Shaping a nanobody to fit a bacterial HEPN domain

How does a binder cover greasy side chains without stranding the charges and amides that lie between them? That is the problem posed by this site on a bacterial HEPN domain-containing protein, where helices and loops bring leucine, phenylalanine and proline close to lysine, glutamate and glutamine. Every structure and every judgment of binding here is computed, not measured.

The target sequence is: MSPHTYQQWLAVAKQRASDAEAISKHQPQSVGSVYLAGYAIECSLKALLHRQGRPFPQHGNEGHNLKGLWEASGFRLCDLQDTKGIQTFFLQEWNTAWRYETTIPSNPGLAIADLMQGAKLLTGKIQTAVRRRPKRR

The starting nanobody is: QVQLQESGGGLVQPGGSLRLSCAASGFTFSDYFMRWYRQAPGEEREFVAFISPSGSSTNYADSVKGRFTISRDNGKNTLYLQMNSLKPEDTAVYFCVAPAGGNGYSWGQGTQVTVSS

Predicted complex (target, then binder):
Amino acid sequence: MSPHTYQQWLAVAKQRASDAEAISKHQPQSVGSVYLAGYAIECSLKALLHRQGRPFPQHGNEGHNLKGLWEASGFRLCDLQDTKGIQTFFLQEWNTAWRYETTIPSNPGLAIADLMQGAKLLTGKIQTAVRRRPKRR
Amino acid sequence: QVQLQESGGGLVQPGGSLRLSCAASGFTFSDYFMRWYRQAPGEEREFVAFISPSGSSTNYADSVKGRFTISRDNGKNTLYLQMNSLKPEDTAVYFCVAPAGGNGYSWGQGTQVTVSS
Repeated sequence: MSPHTYQQWLAVAKQRASDAEAISKHQPQSVGSVYLAGYAIECSLKALLHRQGRPFPQHGNEGHNLKGLWEASGFRLCDLQDTKGIQTFFLQEWNTAWRYETTIPSNPGLAIADLMQGAKLLTGKIQTAVRRRPKRR
Repeated sequence: QVQLQESGGGLVQPGGSLRLSCAASGFTFSDYFMRWYRQAPGEEREFVAFISPSGSSTNYADSVKGRFTISRDNGKNTLYLQMNSLKPEDTAVYFCVAPAGGNGYSWGQGTQVTVSS
């Protein structure tokens, strides 16, 4: 059952981030940690969109389109100071097919630990935006 | 709308060189990871090279490492592939590829490279 409130979306996001951290701690080279971190980002963006009163696809390919969710929330890629590309990589390259991978496909040399840091930076930025104003609509 | 137009393909002898270009428009090129793929007749599309938005990080398929160099000029919205020491097995249509988000990619029309004695 899909979440119905922005608080429920945010709770899912935080749980996925915690799950990703646990995997990363014990299996530092695991794609699984980065795969789950992508869902932490997705659910954080859905929490924000819900709080903004903006529609978003909850299911299917568009529901997992991090770049689409990011832009729909009012963010731009140029708003990230992301010289290493560790945040941008999630927005542009993360997808659900990673559930079938043992390595990140065609990775331009970004370490798993750096990608985990990128996910923390992204979720932090998004969740700060979730908290800034109560949604009335 | 994303537009990608490859150029620079042609016929070249083994051991020769070619430089492919991809003109990009319809998006903020400098914000995007970019790729080259290739497809030989009867084969699946094959990853060739990957470059980060700033150009600071690159990766290559093992079959082309040391021979091919991916680069970009963000001021000209252009992606490049310098191909040196070309072999007959490099014969393929080469595609410029941009991420479209989710599970999707935007593909150029491709440029033919033929390596033949």

Numbering is sequential along each chain and follows no antibody scheme. In the binder's first binding loop, CDR1, Phe33 lies against target Gly85, Thr88, Phe89, Pro108 and Leu110. The backbones of binder Asp31 and Phe33 hydrogen-bond to target Gln92, binder Tyr32 hydrogen-bonds to target Lys67, and binder Arg35 forms a salt bridge with target Glu93. CDR2 and framework Phe47 meet the target loop from Ser106 to Pro108, while CDR3 reaches target Gln92 and Asn95. Each trial mutates the working design, meaning the best so far, and is compared with it.

The first trial puts tryptophan in place of Phe50, in CDR2. Incorporating it is predicted to reduce affinity sharply. The phenylalanine sits against target Phe89, Glu93, Ser106, Asn107 and Pro108, whereas the variant has no reliably modelled position on the target. The larger indole may not fit between helix and loop. Phe50 stays.

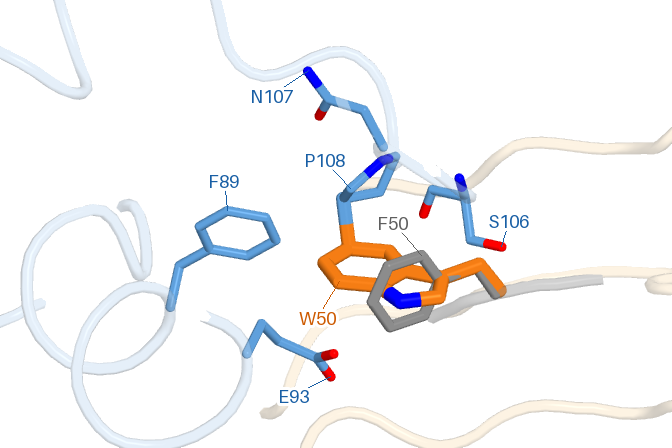
Tryptophan (orange) in place of Phe50 (gray), with target Phe89, Glu93, Ser106, Asn107 and Pro108 (blue). In every panel, a dashed line is a polar contact in that particular model; a bond that most other predictions lack is treated as absent in the text.

With threonine in place of Ser57, also in CDR2, the modelled binder appears to bind less tightly. Serine rests on target Pro108, but the threonine variant cannot be placed with confidence. Its extra methyl group, branching close to the backbone, may crowd that contact. The mutation is dropped.

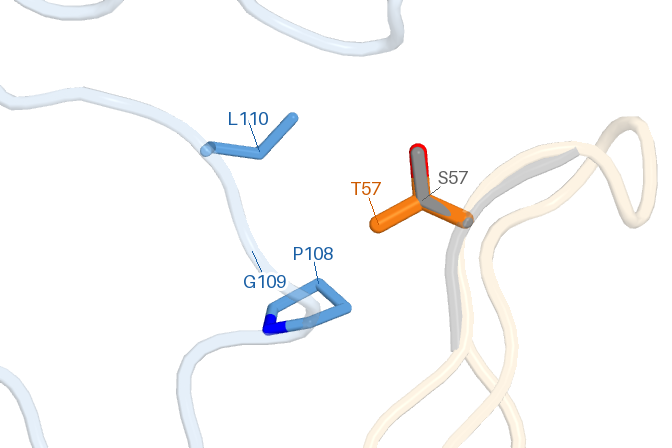
Threonine in place of Ser57, overlaid on the earlier design's pose, with target Pro108, Gly109 and Leu110.

Introduced into CDR1, phenylalanine in place of Tyr32 is a predicted setback for binding. The ring still lies against target Lys67 and Gln92, but without a hydroxyl it cannot hydrogen-bond to the lysine, and its contact with target Leu77 also goes. The hydroxyl seems useful, and the working design keeps it.

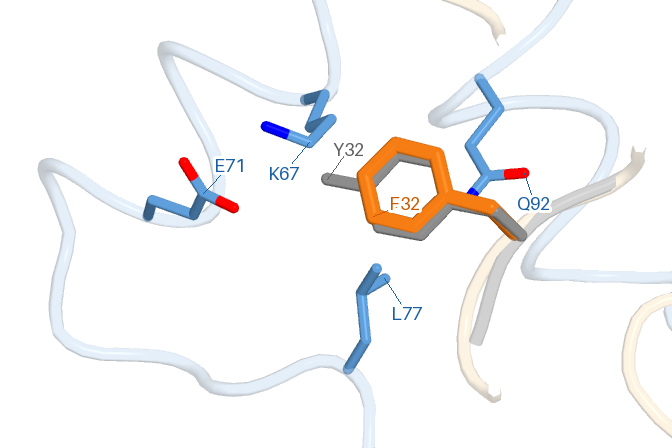
Phenylalanine in place of Tyr32, with target Lys67, Glu71, Leu77 and Gln92.

A CDR3 pair, glutamate in place of Pro99 and glutamine in place of Asn103, is predicted to underperform the working design badly. The original residues touch target Gln92 and Asn95, respectively, and no trustworthy complex emerges once they are replaced. A new acid near target Glu93 could be unfavorable, but the two effects cannot be separated. Neither mutation is kept.

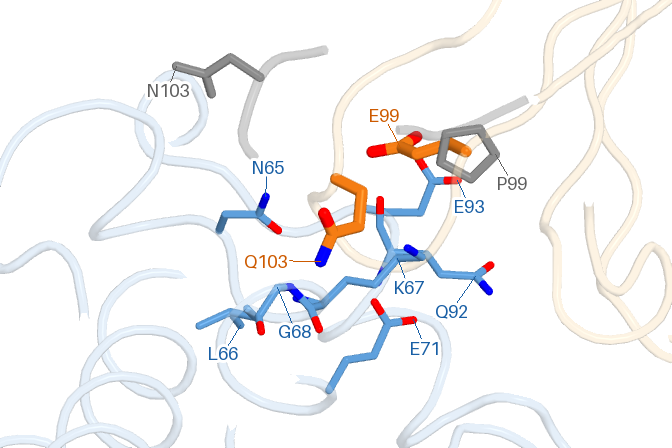
Glutamate in place of Pro99 and glutamine in place of Asn103, overlaid on the earlier pose, with target residues including Asn65, Lys67, Gln92 and Glu93.

Incorporating valine in place of Phe50 is expected to boost affinity. Valine touches only target Pro108, giving up the ring's contacts with Phe89, Glu93, Ser106 and Asn107. Meanwhile binder Arg35 gains a hydrogen bond to the backbone of target Ser106. A plausible reading is that the smaller side chain lets the arginine and the target loop settle together, so a residue with many contacts can still be in the way. Val50 enters the working design.

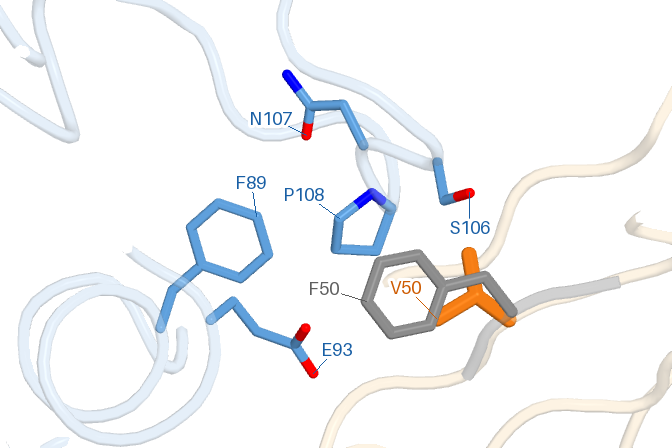
Valine in place of Phe50, with target Phe89, Glu93, Ser106, Asn107 and Pro108.

With leucine in place of Gly101, in CDR3, the binder is predicted to hold the target much less tightly. Glycine only grazes target Asn65, and leucine only grazes target Lys67, while binder Tyr105 gains a hydrogen bond to target Glu93. These contacts do not explain the loss. The loop may need a backbone shape that glycine adopts more easily than other residues. Gly101 remains.

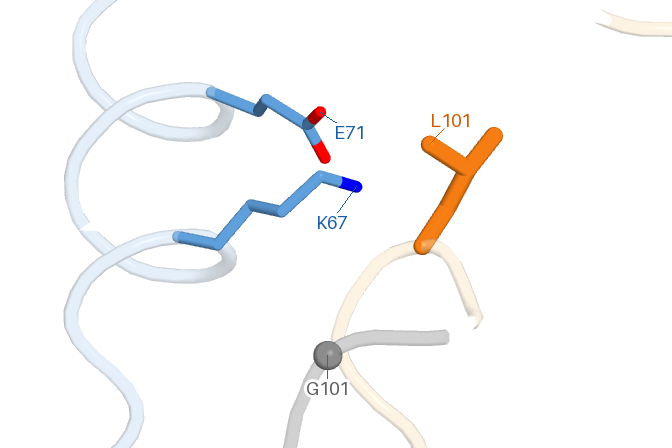
Leucine in place of Gly101, with the old binder overlaid on the new pose, near target Lys67 and Glu71.

Introduced into CDR2, phenylalanine in place of Asn59 sets back predicted binding. Asparagine touches target Pro108 and hydrogen-bonds to the backbone of target Asn107. The ring spreads across target Ser106, Asn107 and Pro108 but cannot make that bond. Broader packing apparently fails to repay a well-placed polar contact, and Asn59 is retained.

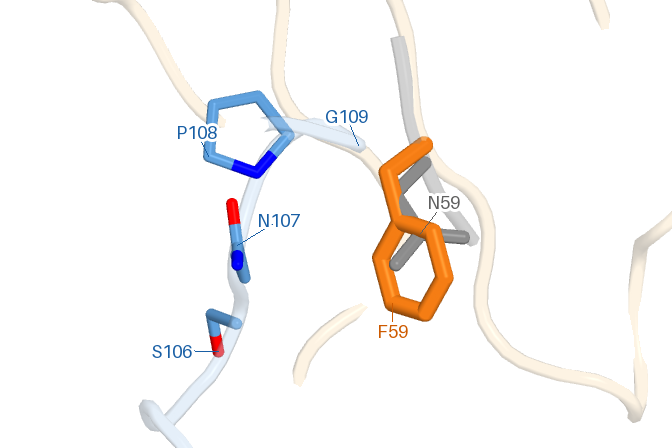
Phenylalanine in place of Asn59, with target Ser106, Asn107, Pro108 and Gly109.

Together, isoleucine in place of Ser57 and leucine in place of Gly101 fall far short of the working design in predicted binding. Isoleucine keeps the contact with target Pro108 and adds Lys84, while leucine, like glycine, just brushes target Asn65. Binder Tyr37 gains a hydrogen bond to target Ser106, but binder Phe33 loses target Leu110 and binder Pro99 loses target Gln92. Since leucine alone is already costly, this says little about isoleucine. Both are discarded.

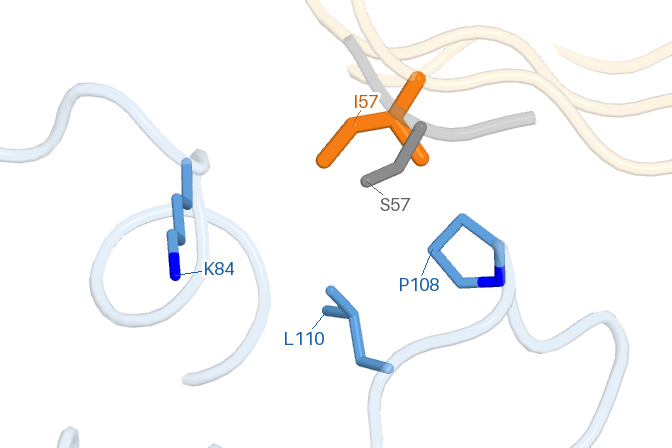
Isoleucine in place of Ser57, with target Lys84, Pro108 and Leu110.

Incorporating glycine in place of Asn103, in CDR3, is predicted to raise affinity greatly. Asparagine lies against target Asn95, whereas glycine makes only glancing contact with target Trp94 and Asn95. No substantial new contact accounts for the gain. Removing the side chain may relieve crowding or allow an easier turn in the loop. Gly103 joins Val50 in the working design.

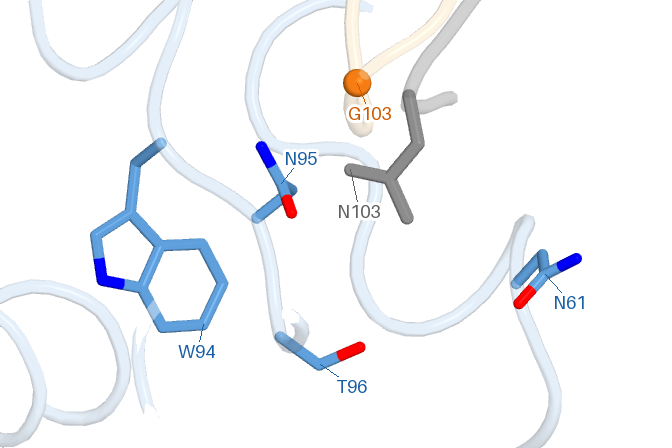
Glycine in place of Asn103, with target Asn61, Trp94, Asn95 and Thr96.

With phenylalanine back in place of Val50 and serine in place of Pro99, the modelled binder appears to bind far less tightly. The ring recovers its old contacts, and serine stays against target Gln92 while trading proline's packing on Glu93 for a hydrogen bond. Binder Tyr32 reaches target Leu77, and binder Thr58 gains a backbone hydrogen bond with target Pro108. However, binder Arg35 loses its bond to target Ser106. This fits the idea that the ring obstructs that bond, though serine may share the blame. The pair is not kept.

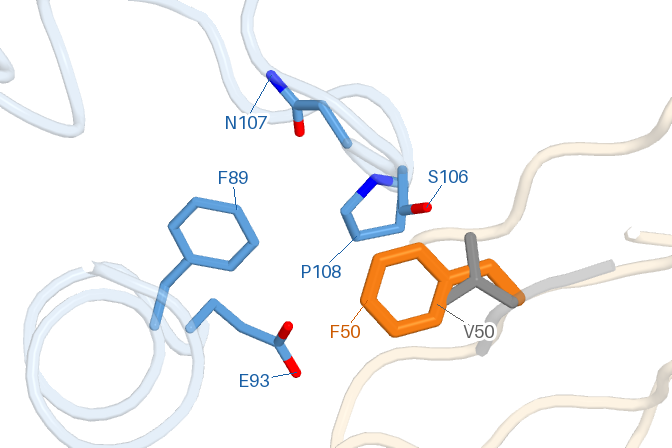
Phenylalanine in place of Val50, with target Phe89, Glu93, Ser106, Asn107 and Pro108.

Introduced into CDR3, isoleucine in place of Tyr105 is a computed setback for binding. Tyrosine only skims target Glu93, isoleucine has no consistent partner, and binder Arg35 adds packing against target Ser106. Such small shifts leave the outcome unexplained. The working design is unchanged.

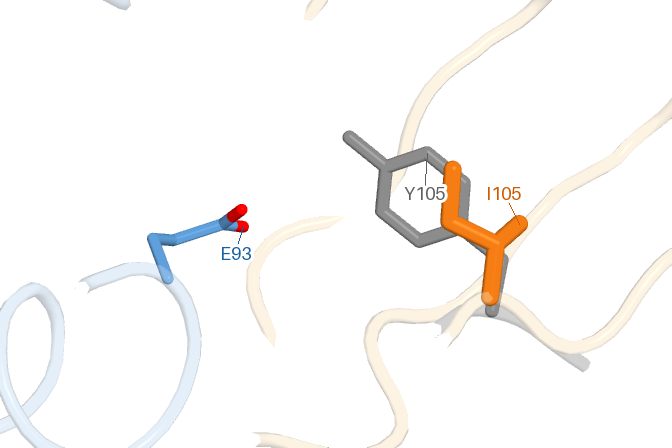
Isoleucine in place of Tyr105, with target Glu93.

The variant with arginine in place of Gly101 is predicted to trail the working design by a wide margin. Glycine now lightly touches target Asn65, Lys67, Leu91 and Gln92. Arginine forms a salt bridge with target Glu71 but brings its positive charge close to Lys67. Binder Tyr37 and Tyr105 gain hydrogen bonds to target Ser106 and Glu93, respectively. Repulsion may contribute, but uncharged leucine also fares badly, which points to the loss of glycine itself. Arginine is set aside.

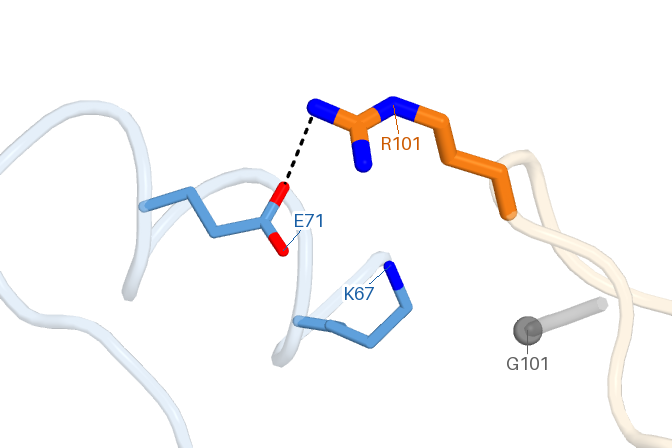
Arginine in place of Gly101, with the old binder overlaid on the new pose, near target Lys67 and Glu71.

Incorporating valine in place of Pro53 and lysine in place of Gly101 is expected to reduce affinity severely. The CDR2 proline has only marginal contact with target Thr88, much as the glycine has with its neighbors, and the variant finds no dependable binding pose. Both original residues can influence loop shape, so either change could matter. Neither goes forward.

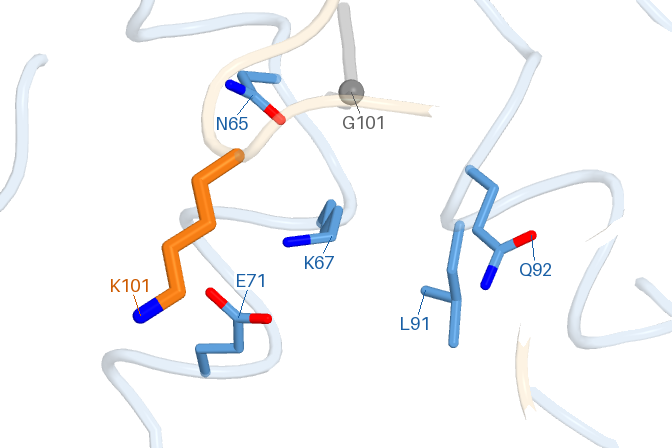
Lysine in place of Gly101, overlaid on the earlier pose, with target Asn65, Lys67, Glu71, Leu91 and Gln92.

With threonine in place of Arg35 and tyrosine in place of Thr58, the binder is predicted to bind much less tightly. Its placement becomes uncertain. A short, neutral threonine cannot reproduce arginine's salt bridge to target Glu93 and is unlikely to reach target Ser106. Since Thr58, in CDR2, hardly meets target Pro108, losing the arginine is the likelier cause, although the trial does not isolate it. Both mutations are dropped.

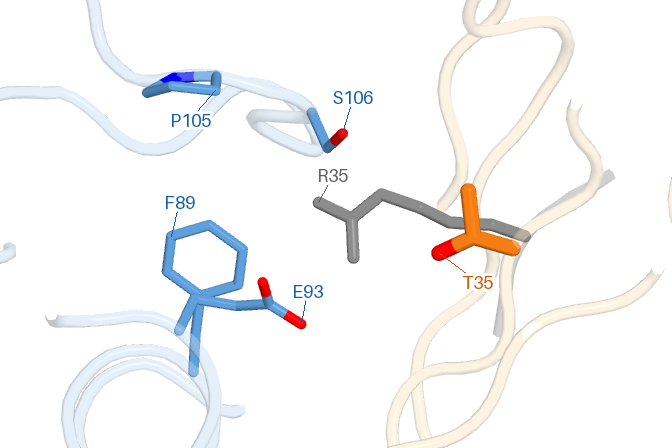
Threonine in place of Arg35, with target Phe89, Glu93, Pro105 and Ser106.

Introduced into this binder, glutamine in place of Gly101 is a large predicted setback. Glycine's faint contacts give way to equally faint ones with target Asn65, Lys67 and Glu71. Binder Arg35 adds packing on target Ser106, and binder Ser57 hydrogen-bonds to the backbone of target Pro108. A neutral polar side chain thus fares poorly too, suggesting that neither charge nor greasiness is the main issue. Glycine stays.

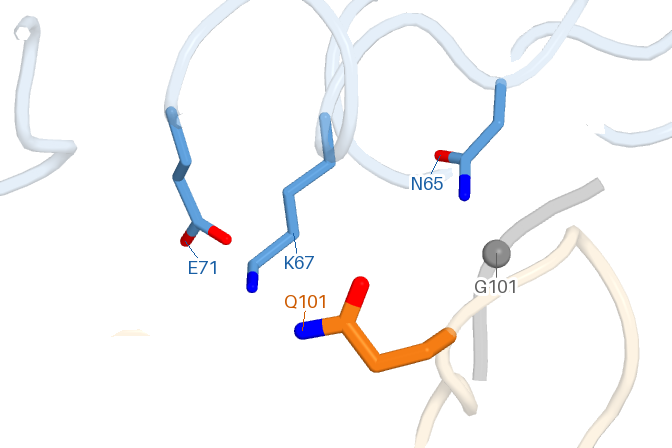
Glutamine in place of Gly101, with the old binder overlaid on the new pose, near target Asn65, Lys67 and Glu71.

Combined, phenylalanine in place of Tyr32 and threonine in place of Pro99 are computed to underperform the working design heavily. The ring again loses the hydrogen bond to target Lys67. Threonine stays against target Gln92 and bonds to its backbone, but gives up proline's contact with Glu93, while binder Arg35 adds packing on target Ser106. The missing hydroxyl probably explains part of the loss, and a less constrained CDR3 may add to it. The pair is rejected.

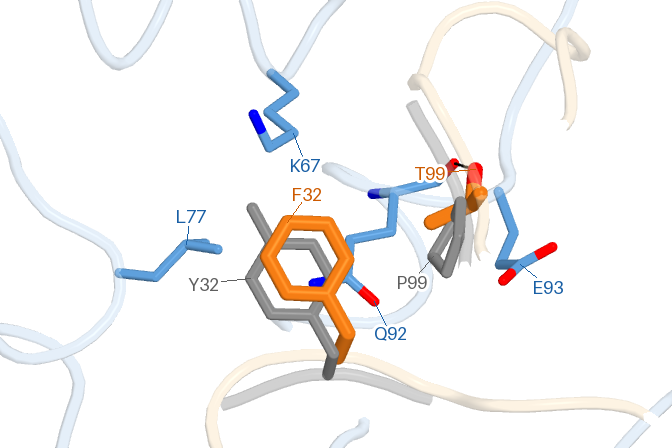
Phenylalanine in place of Tyr32 and threonine in place of Pro99, with target Lys67, Leu77, Gln92 and Glu93.

Incorporating serine in place of Gly101 is predicted to lower affinity steeply. Where glycine made only light contact, serine's backbone hydrogen-bonds to target Asn65. Binder Arg35 and Tyr37 gain contacts with target Ser106, and binder Ser57 bonds to the backbone of target Pro108. These gains cannot explain a loss. That even a small side chain is so costly supports a need for glycine's backbone freedom, and Gly101 is kept.

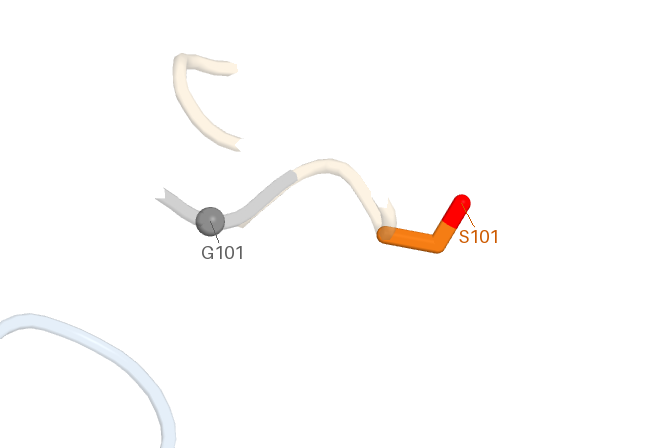
Serine in place of Gly101, with the old binder overlaid on the new pose.

With phenylalanine in place of Thr58 and lysine in place of Tyr105, the modelled binder appears to bind more tightly. Position 58 goes from grazing target Pro108 to sharing a backbone-to-backbone hydrogen bond with it. The ring takes no part in that bond, so any influence on it is indirect, perhaps through the seating of the strand. Lysine loses tyrosine's slight contact with target Glu93 and finds no lasting partner. Neither mutation can be credited alone, and both are adopted.

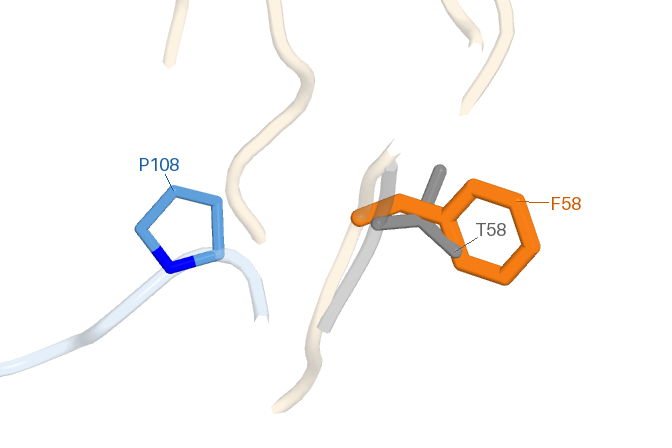
Phenylalanine in place of Thr58, with target Pro108.

The best design overall therefore carries Val50, Phe58, Gly103 and Lys105. It is predicted to bind far better than the starting nanobody, and its interface is modelled with confidence.

Its sequence is: QVQLQESGGGLVQPGGSLRLSCAASGFTFSDYFMRWYRQAPGEEREFVAVISPSGSSFNYADSVKGRFTISRDNGKNTLYLQMNSLKPEDTAVYFCVAPAGGGGKSWGQGTQVTVSS

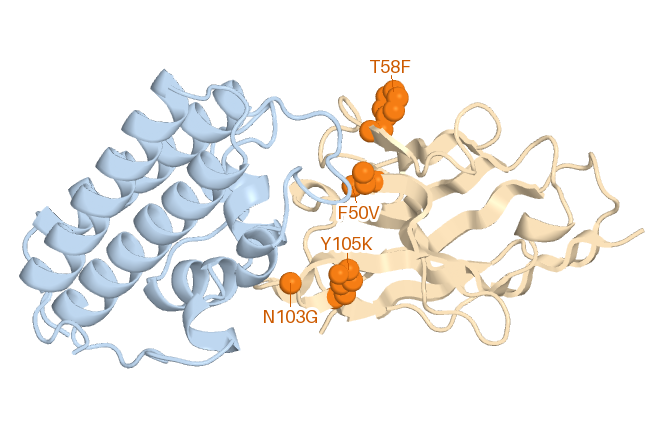
The whole final complex, with the target pale blue, the binder pale orange and the side chains that differ from the start as orange spheres.

For this target, the predictions favor an interface carried by the binder's CDR1: Asp31 against target Leu77, a tyrosine at 32 whose hydroxyl reaches target Lys67, an aromatic ring at 33 on the patch around target Phe89, and a long, positive arginine at 35 linking target Glu93 and Ser106. The case for Asp31 and Phe33, whose backbones also hold target Gln92, rests on contacts alone, as does that for framework Phe47. Facing the target loop around Pro108, the favored binder has a small hydrophobic residue at 50, serine at 57 and a hydrogen-bonding asparagine at 59. Phe58 and Lys105 are supported only as a pair.

In CDR3, the predictions favor glycine at both 101 and 103, and probably proline at 99, though it is only ever replaced alongside another mutation. They argue against aromatic bulk at 50, isoleucine at 105, every side chain tried at 101, and giving up the hydrogen bonds at 32 and 59. At this site, room for the loops and a few well-placed polar groups appear to count for more than added contacts.